Biochemist: The target is a nuclear transport factor 2 family protein from Bacteroidota. Its site mixes aromatic and aliphatic side chains with charged ones, so a binder has to cover greasy surface without stranding polar groups away from water. How does a 68-residue minibinder manage that?

The target sequence is: MKQLVFILSLLLSLSLHSQTENDKKEIKSIIKTIAEGWKERDVAKTTKHYDDKVDWTNAFGDRMQSKADLKTLLTEIYSLDFVMKGKSESQYKDINFLTPEIAIVRSKTVVKGQEWGDGTAMKDRHNHHLMVFQKKDKEWKVISHLISQAWIKK

The starting binder is: SSDDSLYEQAAKLARLYLRRYGSERASSFTLASLPPDEQEAIRELARDNGVTEKEALRALEEALVMAV

Predicted structure:
Amino acid sequence: MKQLVFILSLLLSLSLHSQTENDKKEIKSIIKTIAEGWKERDVAKTTKHYDDKVDWTNAFGDRMQSKADLKTLLTEIYSLDFVMKGKSESQYKDINFLTPEIAIVRSKTVVKGQEWGDGTAMKDRHNHHLMVFQKKDKEWKVISHLISQAWIKK
Amino acid sequence: SSDDSLYEQAAKLARLYLRRYGSERASSFTLASLPPDEQEAIRELARDNGVTEKEALRALEEALVMAV
């Protein structure tokens, strides 16, 4: 009986570790898909894994409280060349699981090589992200996303 | 309000811009390329703050990049 309990406990621990590593890969894949949507100016791709009732907050503190509202905003943003030009570079992604179904992600991206509407060079934009992921029906969704932006410490 | 900075006023204008303008896909963001009512809003921003129209437009551009 003691040997069986030990073996079952070991098997359970190995299974939980494998699930966590798979969940990290899925979350990283979603973040990559979001970045690709931004690069391609593809609103559907950017928002594919956002929850329908996502709570999204920009650097002004403006709040979108649905995927539909976020899609409307991004449609307007993606039409602005001076906002969308440049290259976005990921600097880090820190994934912390609070439960098997809830993850907090802190990440940073830097947008380089942008120009203002008159063609003058824009300084690098430093974007910090706080994202909350929830696993729903075996799929990870972004349920909250807050963005902070710094201009080289503003 | 009279206490609002240029940047606070530009942020308010950017929020109005993002709610009004999704159907026109401007490839250029210059004063001359904007609709007349938006050109006038930028001129008003400049007058109210004692800055040039170029400075007011830049403040709006800064607010728009912070919207993302």

Structural biologist: All the structures and binding changes here are computed predictions, and none is confirmed by experiment. At the start, the binder's first helix meets the target's Phe60, Asp62 and the helix running from Leu73 to Ile77. A loop follows, with binder Phe29 against target Leu80 and Phe82. The third helix runs past target Trp116 and Phe82, and the binder's terminal Val68 rests against target Trp38, Ile77 and Val83. Each round is compared with the parent sequence, meaning the best design so far.

Biochemist: The opening replacement is E24K. What does reversing that charge do?

Structural biologist: It is predicted to be tolerated, with no real gain or loss. Position 24 lies in the binder's loop, and neither glutamate nor lysine keeps a lasting contact with the target. Elsewhere, contacts form around target Phe60 and lapse at Ile77, Leu80 and Trp151. The parent sequence stays as it is.

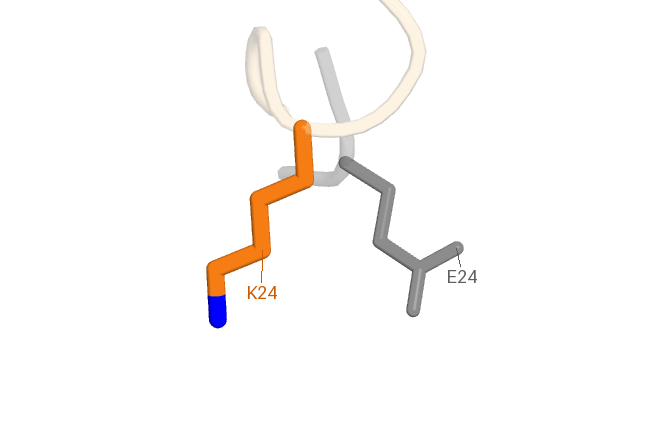
E24K is shown with the old side chain gray and the new one orange; target residues are blue in the close-ups, but none is near enough to appear here. Here and below, any dashes link polar atoms that lie close in one sampled model; the text goes by what most predictions agree on, which may be fewer bonds.

Biochemist: What about E24A together with R58S?

Structural biologist: That pair is computed to be unfavorable, and it is dropped. In the parent sequence, Arg58 on the third helix lies against target Trp116, forms a salt bridge with Asp118 and hydrogen-bonds to Thr120. Serine has neither the reach nor the charge for that. I suspect this loss more than the loop replacement, but the two come together, and the variant has no reliable bound structure to inspect.

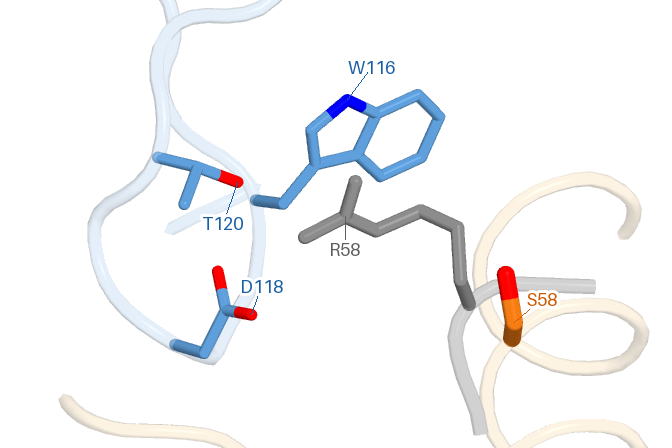
R58S is shown with target Trp116, Asp118 and Thr120.

Biochemist: And R20V with R58K?

Structural biologist: The combination is predicted to be damaging, so the parent sequence stands. Binder Arg20, on the first helix, only grazes target Glu76. Lysine at 58 keeps the positive charge but lacks arginine's flat guanidinium group, which can lie on a ring while donating hydrogen bonds. Charge alone may therefore be insufficient, though R20V could share the blame and the variant's placement is too uncertain to tell.

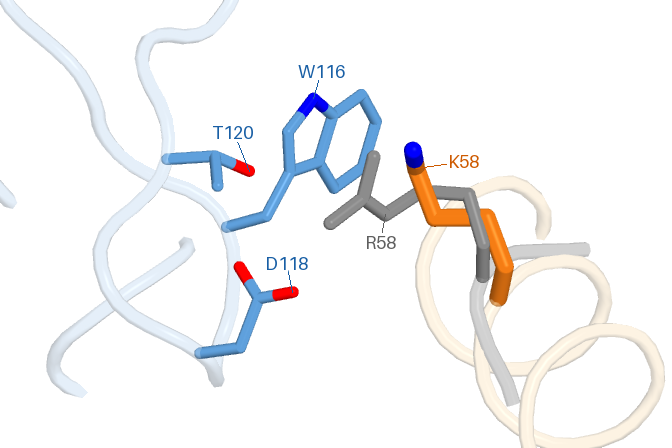
R58K appears beside target Trp116, Asp118 and Thr120.

Biochemist: How does G22L fare?

Structural biologist: It is computed to be unfavorable and is not kept. Gly22 sits in the binder's loop, just brushing target Glu76, and with leucine there the binder cannot be placed with confidence. Glycine can adopt backbone angles that strain other residues, so leucine may distort the turn out of the first helix, or it may simply crowd the target.

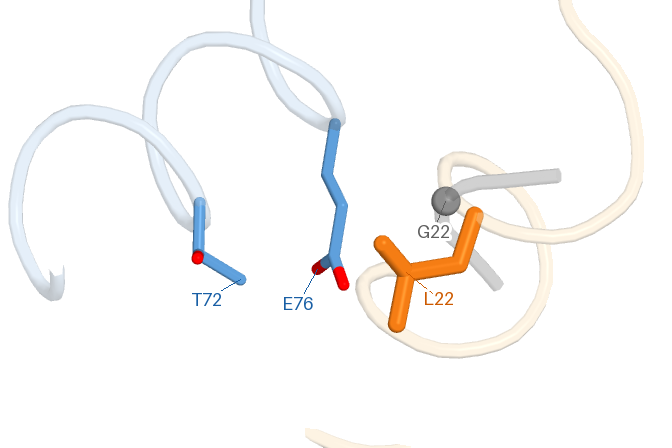
G22L, with the variant laid onto the earlier design's pose, is shown near target Thr72 and Glu76.

Biochemist: This round combines A14M with E24K. What happens?

Structural biologist: Together they are predicted to be advantageous, and both enter the parent sequence. Since E24K alone makes little difference, methionine on the first helix is the likely cause. Yet neither position holds a steady target contact before or after, so any explanation is indirect. Binder Leu18 gains target Glu76, binder Val65 gains Trp116, and binder Met66 makes a backbone hydrogen bond with Phe60, while some packing against target Asp62, Leu73 and Leu80 disappears. The longer side chain may adjust how the helices sit.

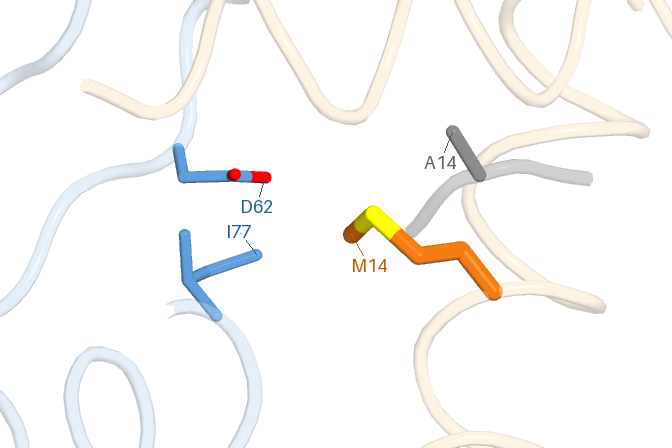
A14M is shown with target Asp62 and Ile77.

Biochemist: What does A11I do, a turn earlier on that helix?

Structural biologist: This replacement is computed to be favorable and is carried forward. Alanine already touches target Phe60, and isoleucine keeps that partner, presumably covering more of the ring with its larger nonpolar surface. Binder Tyr17 and Leu18 regain target Leu80 and Leu73, respectively. Binder Met66 trades target Ala59 for Gln149, and binder Ala63 leaves Phe60.

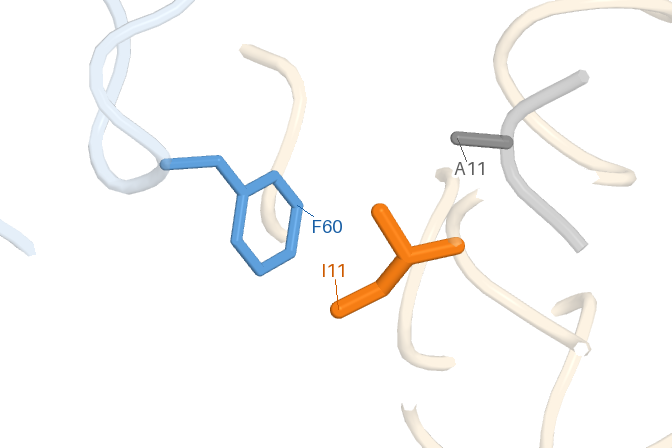
A11I is shown beside target Phe60.

Biochemist: And R20K?

Structural biologist: Lysine is predicted to be tolerated, leaving things about level. Like arginine, it only skims target Glu76 from the end of the first helix, so a conservative exchange probably has little to alter. Binder Met66 picks up target Trp151 without evident benefit, and the parent sequence keeps Arg20.

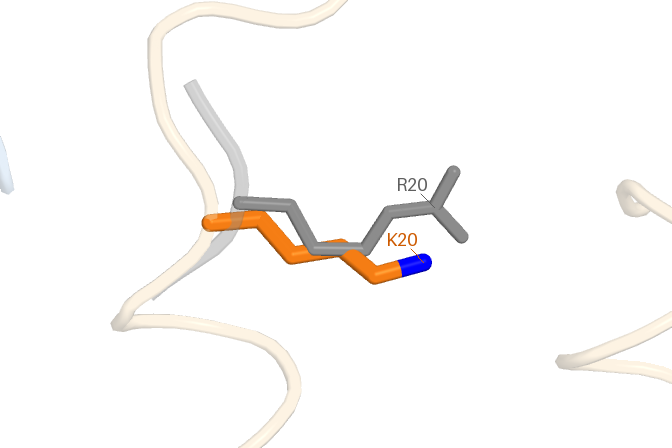
R20K is shown with no target residue close enough to be drawn.

Biochemist: What comes of S23G in the loop?

Structural biologist: The result is computed to be neutral, and serine stays. Serine makes only glancing contact with target Glu76, and glycine does the same with Glu76 and Ser79. Binder Met66 again reaches target Trp151. The serine hydroxyl seems to contribute little here.

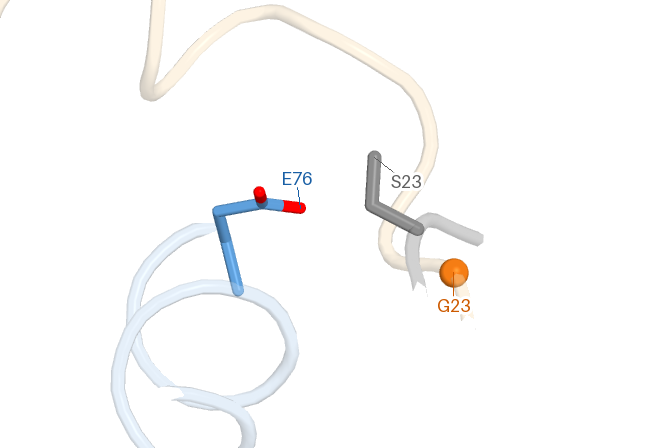
S23G appears with target Glu76.

Biochemist: Further along the loop, what about A26V?

Structural biologist: Valine is predicted to be advantageous and joins the parent sequence. Alanine has no lasting target contact, whereas valine leans on target Leu80 and its backbone hydrogen-bonds to the backbones of Ser79 and Asp81. Nearby, binder Tyr21 settles against target Glu76 and Leu80 as binder Tyr17 leaves Leu80, and the backbone of binder Gly22 bonds to target Ser79. My inference is that a side chain large enough to reach Leu80 helps seat the loop, giving the polar backbone groups partners in place of water.

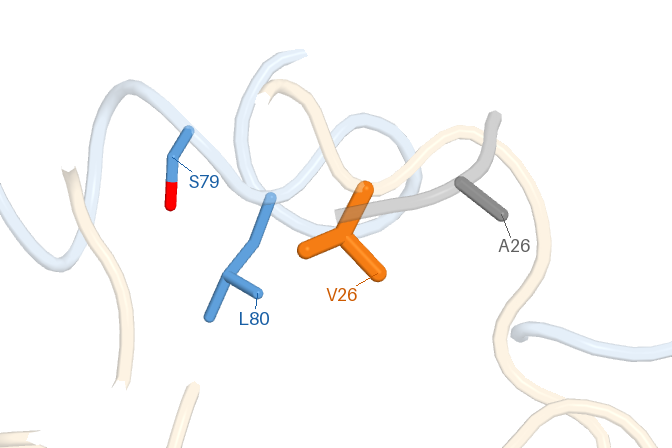
A26V is shown with target Ser79 and Leu80.

Biochemist: How do V26Y and V65I behave together?

Structural biologist: They are computed to be unfavorable, so both valines remain. Tyrosine preserves the backbone bonds and the Leu80 contact, but binder Tyr21 loses its packing, and target Ser79 bonds to binder Lys24 in place of Gly22. On the third helix, Ile65 keeps valine's contacts with target Phe82, Arg125 and Gln149 and adds Val83, Met122 and Trp151. Touching more residues is evidently no guarantee. The tyrosine may displace Tyr21, or the isoleucine may fit too tightly; this round cannot separate them.

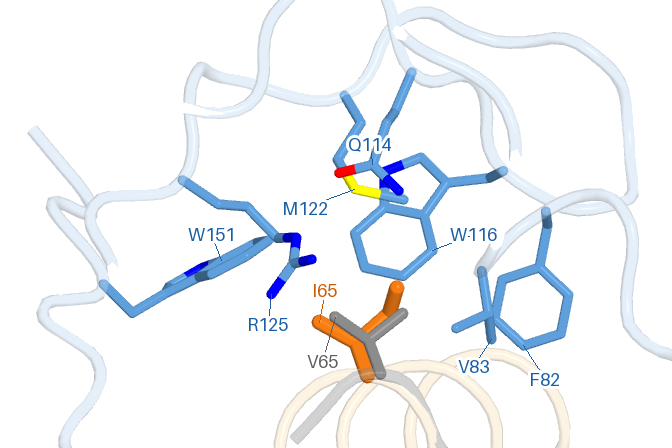
V65I is shown among target Phe82, Val83, Gln114, Trp116, Met122, Arg125 and Trp151.

Biochemist: What about L18I with R58W?

Structural biologist: That pair is predicted to be severely damaging and is discarded. In the parent sequence, Leu18 on the first helix fits against target Glu76 and Ile77, and isoleucine would move its branch closer to the backbone. Tryptophan at 58 cannot replace arginine's salt bridge to target Asp118. Either could hurt, and no trustworthy complex emerges to decide between them. Still, the serine, lysine and tryptophan variants at 58 all lose ground, which suggests arginine matters, although each carries another replacement.

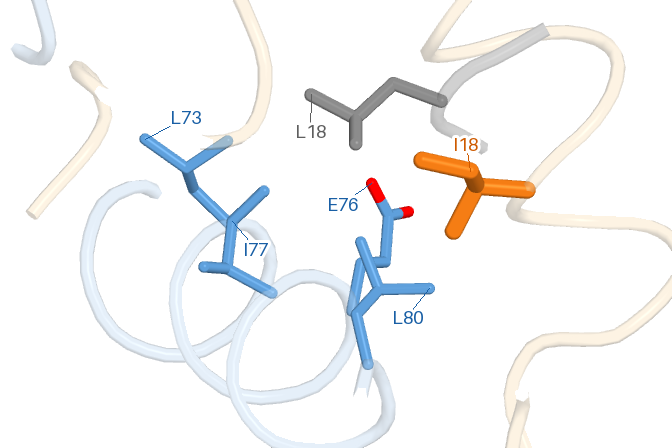
L18I appears with target Leu73, Glu76, Ile77 and Leu80.

Biochemist: And L57H with L60F, both on the binder's third helix?

Structural biologist: These are computed to be favorable, and both pass into the parent sequence. Neither position has a steady target contact before or after. Binder Ala67 gains the target's Phe60, while binder Val65 loses target Phe82, which hardly explains the result. A change in the binder's own packing is possible, but neither replacement can be credited separately.

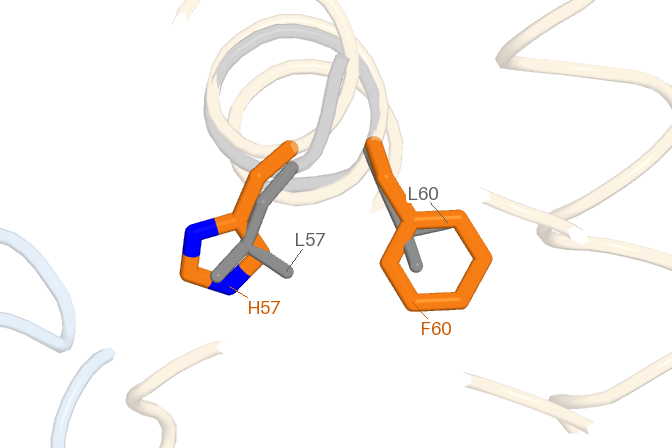
The binder's L57H and L60F are shown with no target residue near enough to be drawn.

Biochemist: What is the effect of F29I?

Structural biologist: It is computed to be strongly unfavorable, so Phe29 stays. Both side chains touch target Phe82 from the loop, but isoleucine cannot make a ring-to-ring contact. Binder Tyr21 also comes away from target Glu76 and Leu80, and binder Arg58 loses its hydrogen bond to Thr120. New contacts from binder Lys24 and Val65 do not compensate. The phenyl ring may help organize both the loop and the neighboring helix.

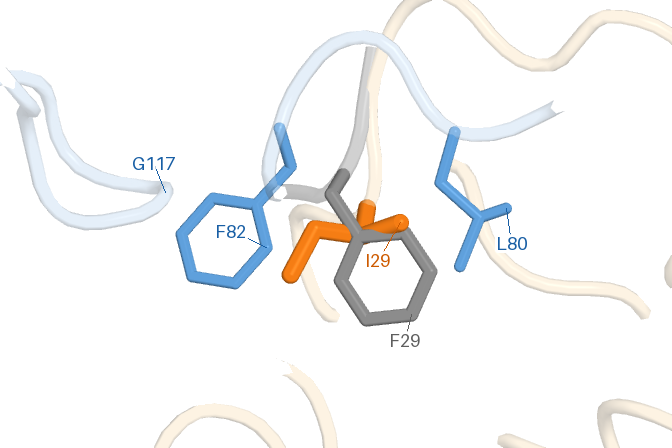
F29I is shown with target Leu80, Phe82 and Gly117.

Biochemist: How does the round with M14L and E62I turn out?

Structural biologist: It is predicted to be highly damaging, and neither replacement is kept. By now binder Met14 touches target Phe60, and leucine does too; likewise, both glutamate and isoleucine at 62 touch target Trp116. The losses lie elsewhere: binder Leu18, Met66 and Val68 part from target Ile77, Gln149 and Trp56, respectively, despite added contacts from binder Phe29 and Val65. Branched side chains may shift the helices, but which replacement is responsible remains open.

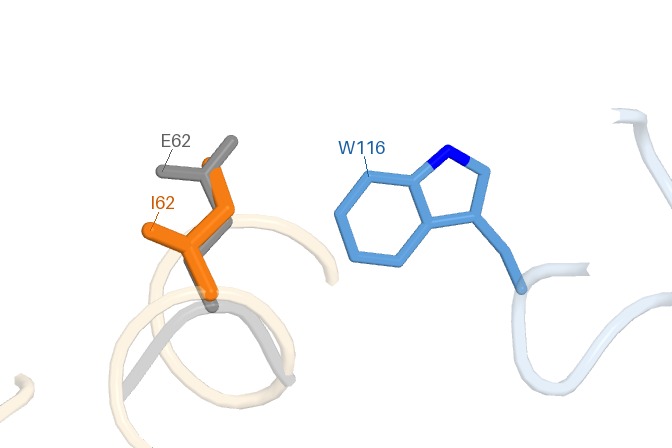
E62I is shown beside target Trp116.

Biochemist: And E62Q on its own?

Structural biologist: Glutamine is predicted to be tolerated, with no clear advantage, so the parent sequence retains glutamate. It keeps the contact with target Trp116 and adds Trp151, which binder Met66 also reaches. The negative charge at 62 thus seems dispensable, and its removal is unlikely to explain the previous round.

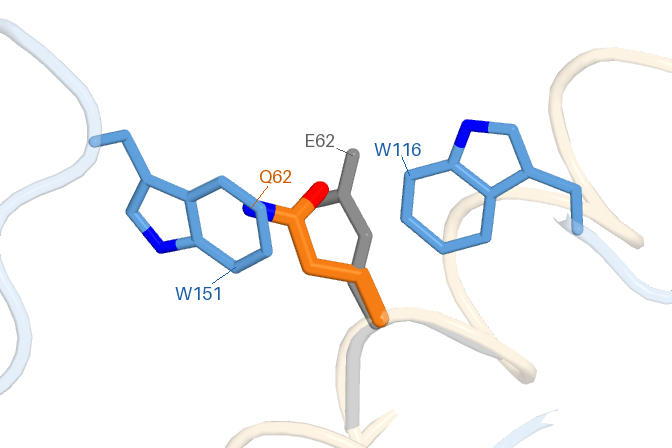
E62Q appears with target Trp116 and Trp151.

Biochemist: What do Y7N and I11F do on the first helix?

Structural biologist: The pair is computed to be markedly unfavorable and is set aside. Tyrosine and asparagine at 7 both scarcely reach target Phe60. Phenylalanine at 11 keeps isoleucine's contact with that ring and extends to target Asp62. Meanwhile, binder Met14 loses target Phe60, and binder Val65 and Met66 give up Gln149 for other partners. The larger ring may overfill this spot, though losing Tyr7 could also unsettle the helix.

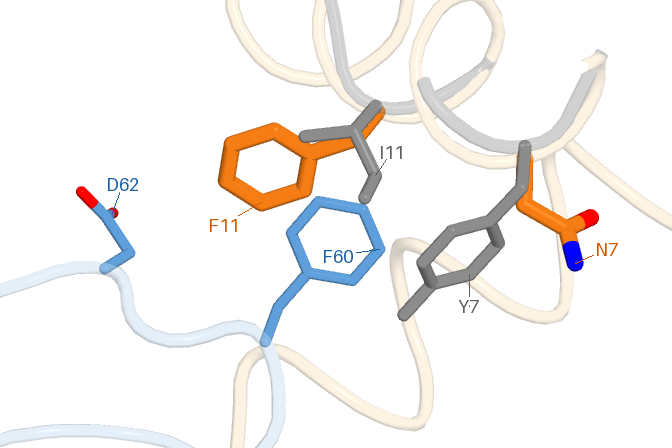
I11F and Y7N are shown with target Phe60 and Asp62.

Biochemist: Which design comes out best overall?

Structural biologist: The one carrying A11I, A14M, E24K, A26V, L57H and L60F. Its predicted binding is far better than that of the starting design, and its interface is modelled with confidence.

Its sequence is: SSDDSLYEQAIKLMRLYLRRYGSKRVSSFTLASLPPDEQEAIRELARDNGVTEKEAHRAFEEALVMAV

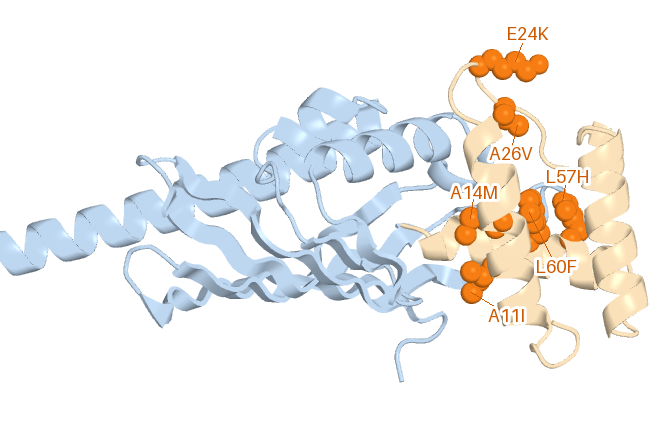
The whole final complex is shown with the target pale blue, the binder pale orange and the side chains that differ from the start as orange spheres.

Biochemist: So what does this target want from a binder?

Structural biologist: The predictions favor nonpolar side chains of fitting size, bordered by polar partners. At target Phe60, they favor isoleucine at binder position 11 and probably methionine at 14. In the loop, they favor glycine at 22, an aromatic ring at 29 against target Phe82, and valine at 26 against Leu80, with its backbone bonded to Ser79 and Asp81. Arginine at 58 appears well matched to target Trp116, Asp118 and Thr120.

The modelled interface also uses binder Leu18, Leu64 and Val68 for nonpolar packing, and binder Arg15, Arg19 and Arg25 for salt bridges to target Asp62, Glu76 and Asp81, although no round isolates these. Binder positions 20, 23, 24 and 62 accept some variation. The predictions argue against leucine at 22 and isoleucine at 29. More tentatively, because the replacements come in pairs, they argue against removing Arg58 or putting large rings at 11 and 26, where medium-sized aliphatic side chains already fit.